# Reshaping a nanobody against a pear lipid-transfer protein

The target was the non-specific lipid-transfer protein of pear (Pyrus communis), one of a family of small, disulfide-rich plant proteins. The site was a mostly helical surface that mixed small and hydrophobic side chains with polar ones.

Target sequence: ITCSQVSANLAPCINYVRSGGAVPPACCNGIKTINGLAKTTPDRQAACNCLKNLAGSVSGVNPGNAESLPGKCGVNVPYKISTSTNCATVK

Starting nanobody: QLQLVESGGGLVQAGGSLRLSCTASGSRSTNGWFRQGPGKEREFVAYIDEDGSSTYYADSVKGRFTISRDNAKNTLYLQMNSLKSEDTAVYYCAAPGTEDDPEPVWGKGTRVTVSS

Structure prediction before any mutation:
């Protein structure tokens, strides 16, 4: 799993995590795709680190909107989507 | 099989303009432009939603670049105005992965060189 893969799949989520509103279908599909790619613990940790890097490069991210995305998309992500998440603890 | 073909890049003087196009073959559409400058990581440039009603731009290009789309032609555009030397990069369009095909699809890229 690469950070280019993560950013390409999750770019549709940018408006939602900044401003809220409706979650685009492409955003939900991207979350499902990344969750499906991360099949092993190392994959999930790598995806977590890439998410933190992407979040750090996008100004104005609302933490509540980012944390709510998996639930709104019906995706079970096994960790909190947050810049404060310790990716080494992700299982 | 989805293929993305960018066009419109070239050599342009600072302050000039270029319009990039990205045509998708297949049923998937593209939503975003990225770029990779010399020695840099690929970075986000602009995003447009599927119906064209919402756009977002990286701060470095806001006010100078405009993303648009023509869904009838399955084509994504990037109008670049007031170009600067730091805009020099290979520009890529991208389609996010799907549940059936999880790898994102990237175009081959089109090179933009802004001379001062």
């Amino acid at each position: 799993i690469t950070c280019s893969q993560v950013s390409a799949n999750l770019a549709p989520c940018i408006n939602y995590v900044r401003s809220g509103g409706a979650v685009p279908p492409a955003c939900c599909n991207g979350i499902k795709t990344i969750n499906g790619l991360a099949k092993t613990t190392p994959d999930r940790q790598a995806a977590c680190n890439c998410l933190k890097n992407l979040a750090g490069s996008v100004s104005g991210v609302n933490p509540g909107n980012a944390e709510s995305l998996p639930g709104k998309c019906g995706v079970n992500v096994p960790y909190k989507i947050s810049t404060s998440t310790n990716c080494a603890t992700v299982k | 099989q989805l293929q993305l073909v960018e066009s419109g890049g070239g050599l342009v003087q600072a302050g000039g303009s270029l319009r990039l196009s990205c045509t998708a073959s297949g049923s998937r559409s593209t939503n975003g432009w990225f770029r990779q400058g010399p020695g840099k990581e690929r970075e986000f440039v602009a995003y447009i939603d599927e119906d064209g009603s919402s756009t977002y731009y990286a701060d470095s290009v806001k006010g100078r670049f405009t993303i648009s789309r023509d869904n009838a032609k399955n084509t994504l555009y990037l109008q670049m105005n007031s170009l600067k030397s730091e805009d020099t990069a290979v520009y890529y369009c991208a389609a996010p992965g799907t549940e059936d095909d999880p790898e994102p699809v990237w175009g081959k890229g089109t090179r933009v060189t802004v001379s001062s």

Residues are numbered sequentially along each chain, without an antibody scheme. In the starting model, the nanobody's Phe34, Pro104 and Trp106 gathered around target Ala8, its Tyr47 covered target Ala11 and Pro12, and its Phe44 and Tyr56 met target Ile14.

Every structure and binding effect here came from computation rather than experiment. Each candidate was built on the working design, the best sequence so far, and its substitutions were kept only where stated.

1. Thr30Ile, Pro96Ala and Pro104Asn came together. Thr30 had no stable partner, Pro96 grazed target Ala8, Asn9 and Pro12, and Pro104 rested against target Gln5 and Ala8. The predicted binding outcome, relative to the starting design, was a loss. The complex could not be modelled reliably, so contacts offered no explanation, though removing both prolines may have loosened their loop.

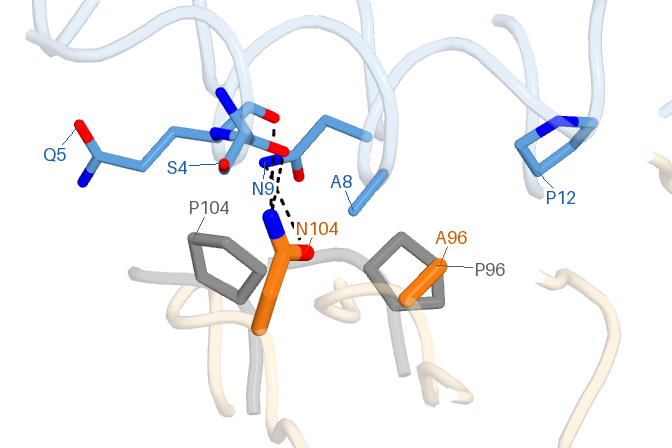
Pro104Asn and Pro96Ala, with old side chains in gray, new ones in orange, and target Ser4, Gln5, Ala8, Asn9 and Pro12 in blue. The close-ups each come from a single predicted structure, whose polar contacts are dashed; a bond that most other predictions lack is treated as absent in the text.

2. Glu50Asp shortened an acidic side chain that had no lasting contact with the target. In the model, it seemed inconsequential for binding. Asp50 found no partner either. Elsewhere, binder Phe44 gained hydrophobic contacts while the Gly97 backbone lost its hydrogen bond to target Asn9, changes that may have offset each other.

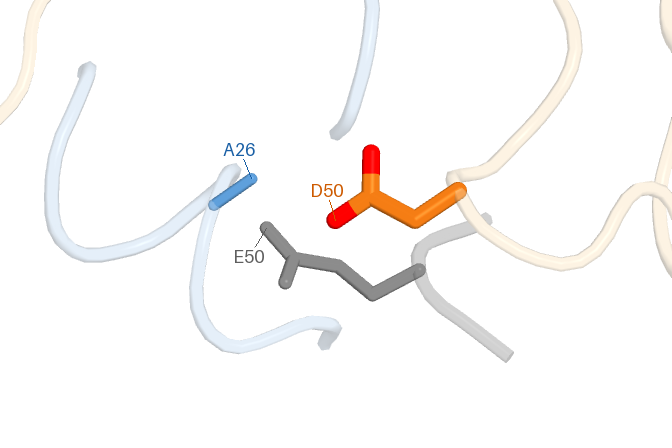
Glu50Asp, shown with target Ala26.

3. Glu99Lys reversed the charge of a residue that lightly touched target Lys32. The variant's predicted affinity probably stayed level with the working design. Neighboring lysines might be expected to repel, but the pose was too uncertain to say where Lys99 lay.

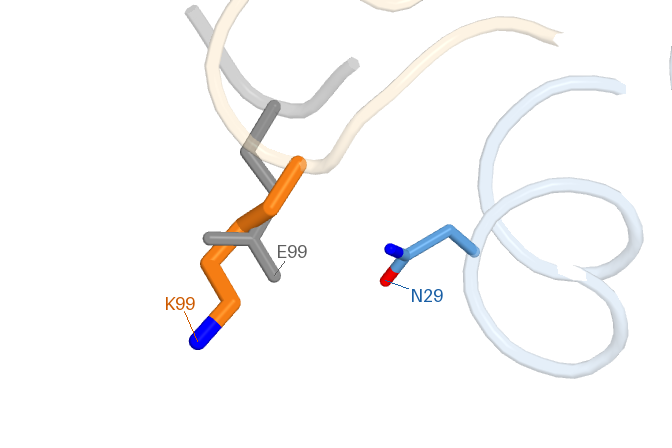
Glu99Lys with target Asn29, the old binder superimposed on the new pose.

4. Glu99Gln replaced the same acid near target Lys32 with a neutral amide. This variant probably bound about equally, by the calculation. Gln99 only brushed target Asn29, Lys32 and Thr33. Together with the lysine result, this suggested that charge at position 99 mattered little.

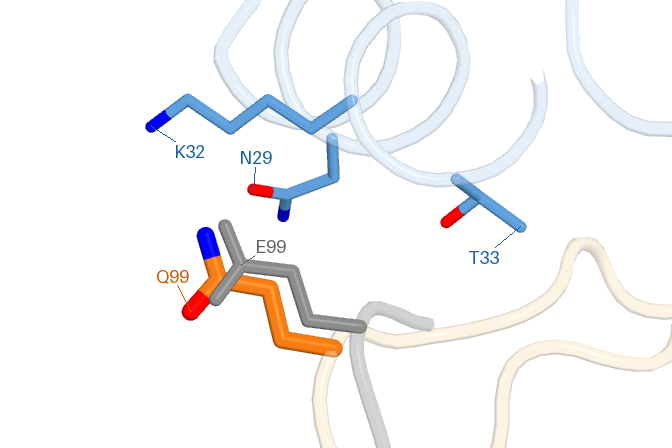
Glu99Gln beside target Asn29, Lys32 and Thr33.

5. Thr55Ser, Tyr56Ala and Pro104Val changed separate parts of the interface. Thr55 had no regular contact, Tyr56 lay against target Ile14 and Arg18, and Pro104 against Gln5 and Ala8. The predicted outcome was a large gain, and all three entered the working design. Ser55 grazed target Asn15, Ala56 kept Ile14 and Val104 kept Ala8, while binder Phe44 reached target Ala11 and Leu54. Removing the bulky ring may have let the helix settle better, but no substitution could be credited alone.

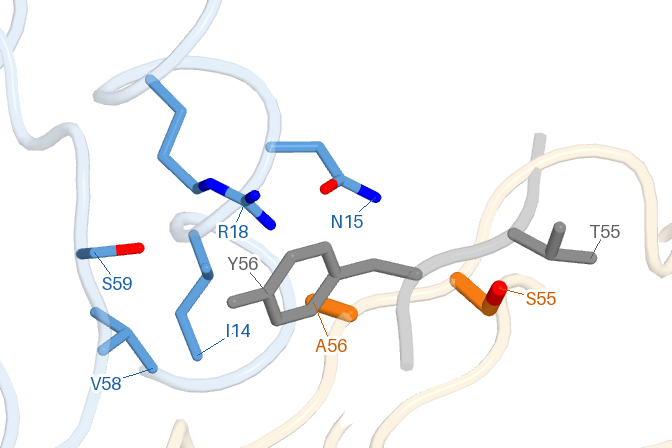
Tyr56Ala and Thr55Ser with target Ile14, Asn15, Arg18, Val58 and Ser59.

6. Pro102Asn replaced a loop proline that skimmed target Asn9 and Thr33. It appeared to make no real difference to computed binding. Asn102 leaned on Thr33 and the nearby backbone formed hydrogen bonds to target Asn29, but binder Glu99 lost a salt bridge to target Lys32, perhaps an even trade.

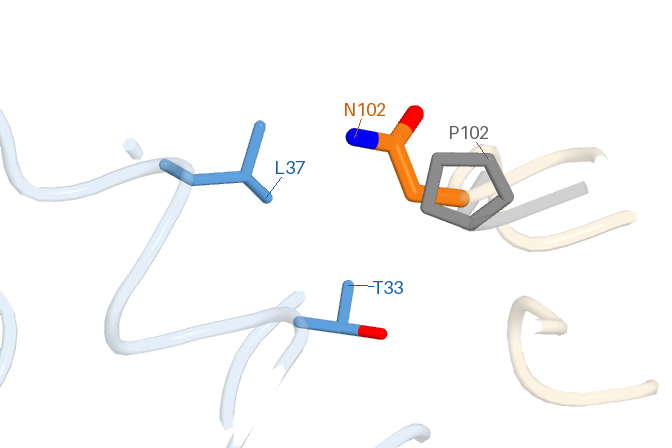
Pro102Asn with target Thr33 and Leu37.

7. Ser54Leu, Ser55Asn and Gly97Pro were combined. Ser54 had hydrogen-bonded to target Asn15, Ser55 had grazed it, and the Gly97 backbone had bonded to target Asn9. Modelled affinity probably sank below the working design. Leu54 and Pro97 exchanged those bonds for packing, while the Asn55 backbone bonded to target Arg18. Leucine lacks a hydroxyl and proline a backbone NH, which may have contributed, as may binder Phe44's loss of target Ala11 and Val58.

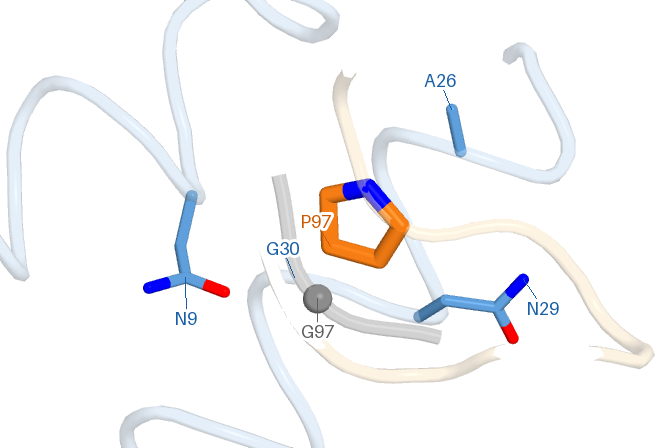
Gly97Pro with target Asn9, Ala26, Asn29 and Gly30.

8. Ser54Thr added a methyl group to the serine that hydrogen-bonded to target Asn15. The variant was predicted to bind about equally well. Thr54 kept the bond, so its hydroxyl apparently did the same job.

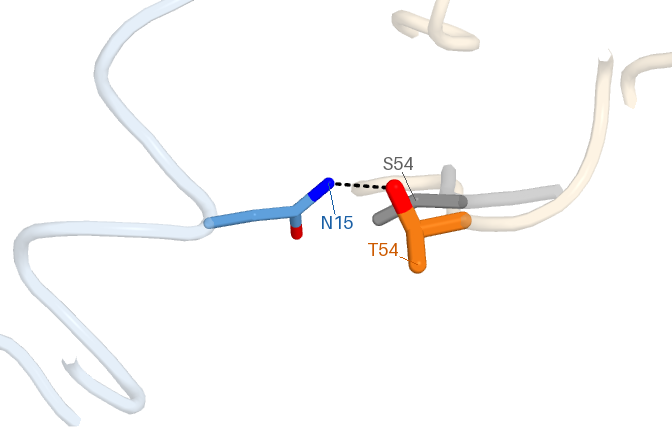
Ser54Thr beside target Asn15.

9. Ala94Met lengthened a side chain that had scarcely reached target Ala8. Against the working design, the computed outcome was a gain, and Met94 was kept. It packed against Ala8, binder Phe34 added target Ala11, and binder Glu41 bonded to the backbone of target Cys3 and Ser4. The flexible, nonpolar methionine probably filled space beside the small alanine, outweighing hydrogen bonds lost by binder Ser54 and Gly97.

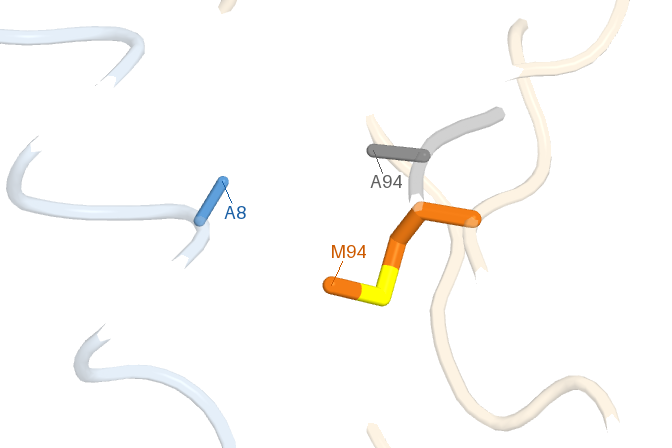
Ala94Met beside target Ala8.

10. Ser55Tyr put a ring where serine had brushed target Asn15 and Arg18. The substitution seemed neutral for predicted binding. Tyr55 touched the same residues just as faintly, suggesting that its bulk added little to the interface.

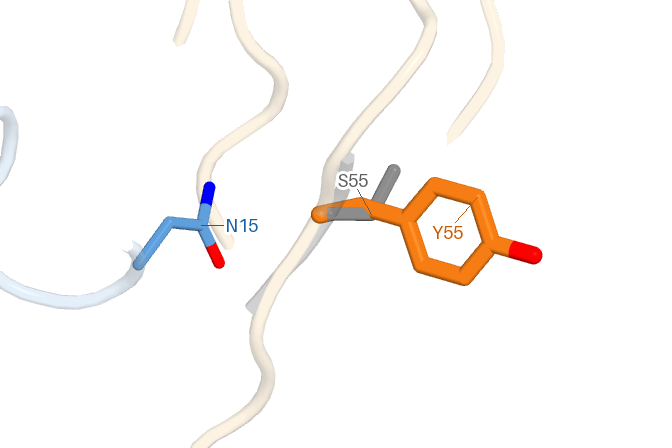
Ser55Tyr with target Asn15.

11. Ser55Thr, Ala56Tyr and Val104Pro restored three starting residues. Ser55 had been grazing target Asn15 and Arg18, Ala56 touching Ile14, and Val104 touching Ala8 and Asn9. Computed affinity probably fell below the working design. Thr55 lost contact, Pro104 held the same partners, and Tyr56 added packing on Asn15 and Arg18 and a hydrogen bond to Asn15. However, the Phe34 and Glu41 contacts that had arrived with Met94 vanished, hinting that a richer local fit had disturbed the wider one.

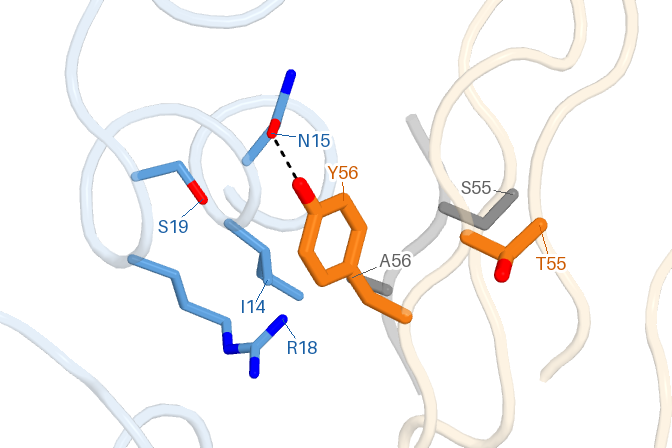
Ala56Tyr and Ser55Thr with target Ile14, Asn15, Arg18 and Ser19.

12. Tyr47Ile replaced the ring that lay over target Ala11 and Pro12. The variant probably bound worse, according to the model. Ile47 retained both partners, but binder Asp49 let go of target Asn15 as Ser54 bonded to it. A broad, flat ring may have covered this patch better than a branched chain could.

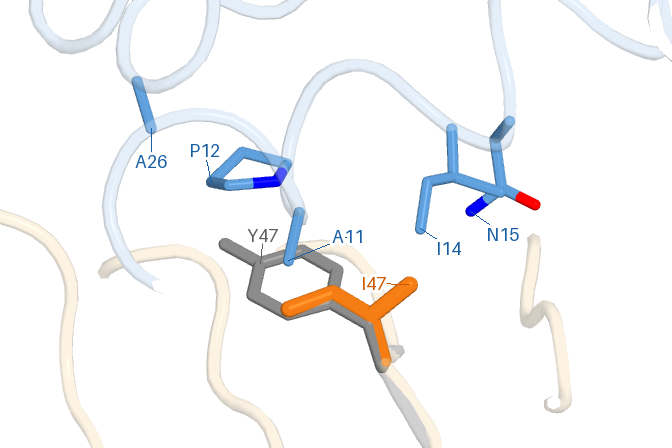
Tyr47Ile with target Ala11, Pro12, Ile14, Asn15 and Ala26.

13. Pro96Ile changed a loop residue that rested on target Ala26. The predicted result, compared with the working design, was a loss. Ile96 met target Pro12 instead, and binder Phe34 and Glu41 again gave up their added contacts. Proline's rigid ring may have helped position the loop.

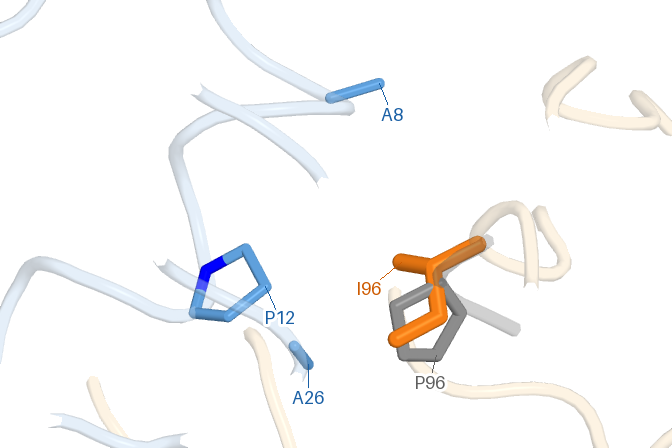
Pro96Ile with target Ala8, Pro12 and Ala26.

14. Ser54Arg, Met94Ala and Val104Asn came as a set. Ser54 had held target Asn15 through packing and a backbone hydrogen bond, Met94 had touched Ala8, and Val104 had touched Ala8 and Asn9. The set seemed unfavorable to modelled binding. Arg54 formed hydrogen bonds to target Asn15, Ser19 and Gly20, and Asn104 to Asn9, but Ala94 hardly reached Ala8. The new polar bonds probably could not repay the thinner nonpolar packing, consistent with candidate 9.

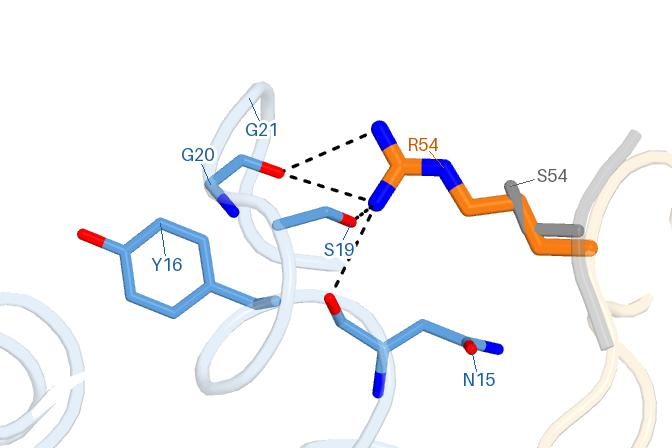
Ser54Arg with target Asn15, Tyr16, Ser19, Gly20 and Gly21.

15. Glu50Asp was tried on the updated working design, where Glu50 still lacked a stable partner. Predicted affinity probably rose this time, and Asp50 was carried forward. It made no lasting contact, and neighboring Asp49 stopped packing against target Asn15, so the contacts did not explain the gain. The contrast with candidate 2 suggested a dependence on the surrounding sequence.

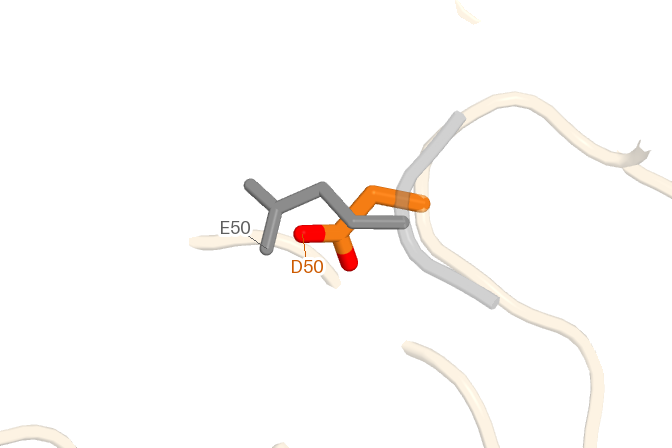
Glu50Asp, with no target residue near enough to draw.

16. Ser54Leu, Ser55Met and Glu99Tyr introduced larger, more hydrophobic side chains. Ser54 had held target Asn15, Ser55 had skimmed Asn15 and Arg18, and Glu99 had skimmed Asn29. The variant was predicted to bind slightly worse. Leu54 and Met55 reproduced the old contacts, while Tyr99 reached target Pro25. The added bulk probably gained little in these largely polar surroundings, though the individual effects could not be separated.

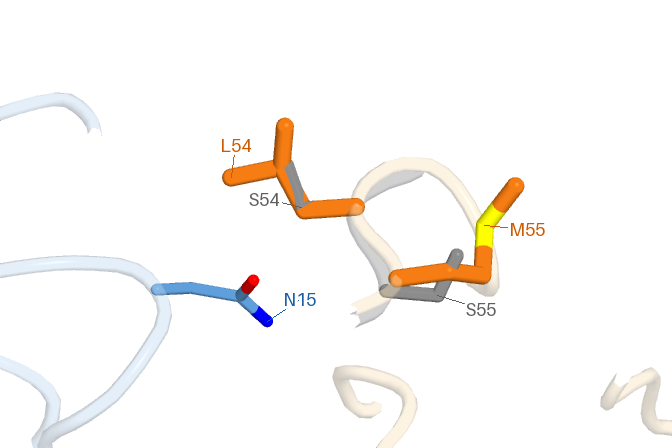
Ser54Leu and Ser55Met with target Asn15.

17. Thr30Val swapped a hydroxyl for a methyl at a position with no consistent target contact. The computed binding outcome was a wash. Val30 also stayed out of contact, which likely explained why.

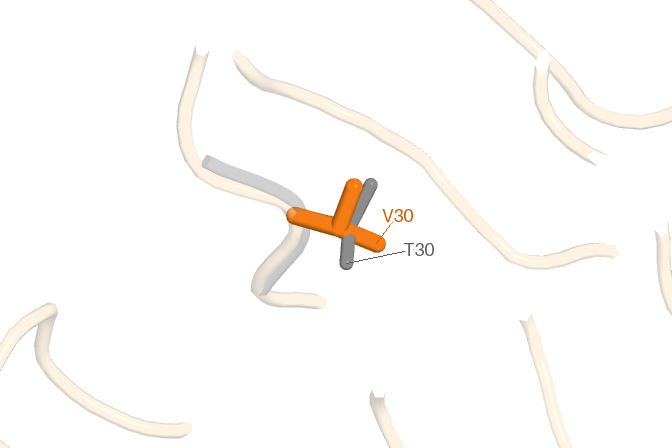
Thr30Val, with no target residue within drawing range.

The best design overall was candidate 15, carrying Glu50Asp, Thr55Ser, Tyr56Ala, Ala94Met and Pro104Val. It was predicted to bind far better than the start, with moderate confidence in the modelled interface.

Final nanobody: QLQLVESGGGLVQAGGSLRLSCTASGSRSTNGWFRQGPGKEREFVAYIDDDGSSSAYADSVKGRFTISRDNAKNTLYLQMNSLKSEDTAVYYCMAPGTEDDPEVVWGKGTRVTVSS

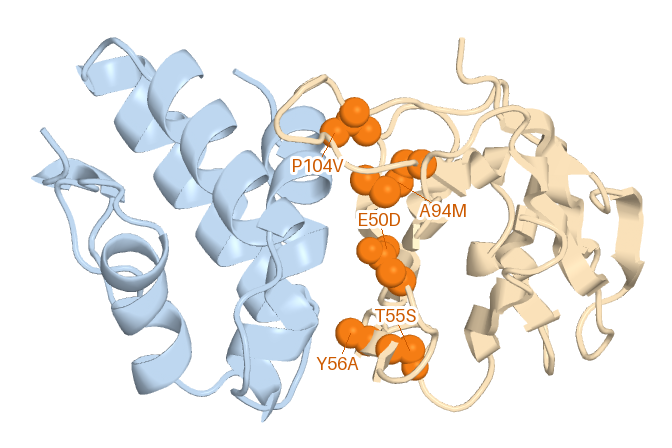
The final complex, with the target in pale blue, the binder in pale orange and side chains that differ from the start as orange spheres.

For this target, the predictions favored nonpolar cover along the helix from Ala8 to Ile14. Binder Phe34, Met94, Val104 and Trp106 surrounded target Ala8, and methionine outdid alanine at 94. Tyrosine was preferred to isoleucine at 47, over target Ala11 and Pro12, as was proline at 96, against target Ala26. Binder Phe44 spanned target Ala11, Ile14, Leu54 and Val58, while binder Asp59 hydrogen-bonded to target Ser57 and Ser59, though neither position was varied.

The predictions also favored small residues at binder positions 55 and 56 as a package with Val104, and Asp50 in the final background. Positions 30, 54, 55, 99 and 102 tolerated the single substitutions tried, without benefit. What they discouraged was restoring the starting trio that included Tyr56, or thinning the packing around target Ala8, even when those candidates brought new hydrogen bonds.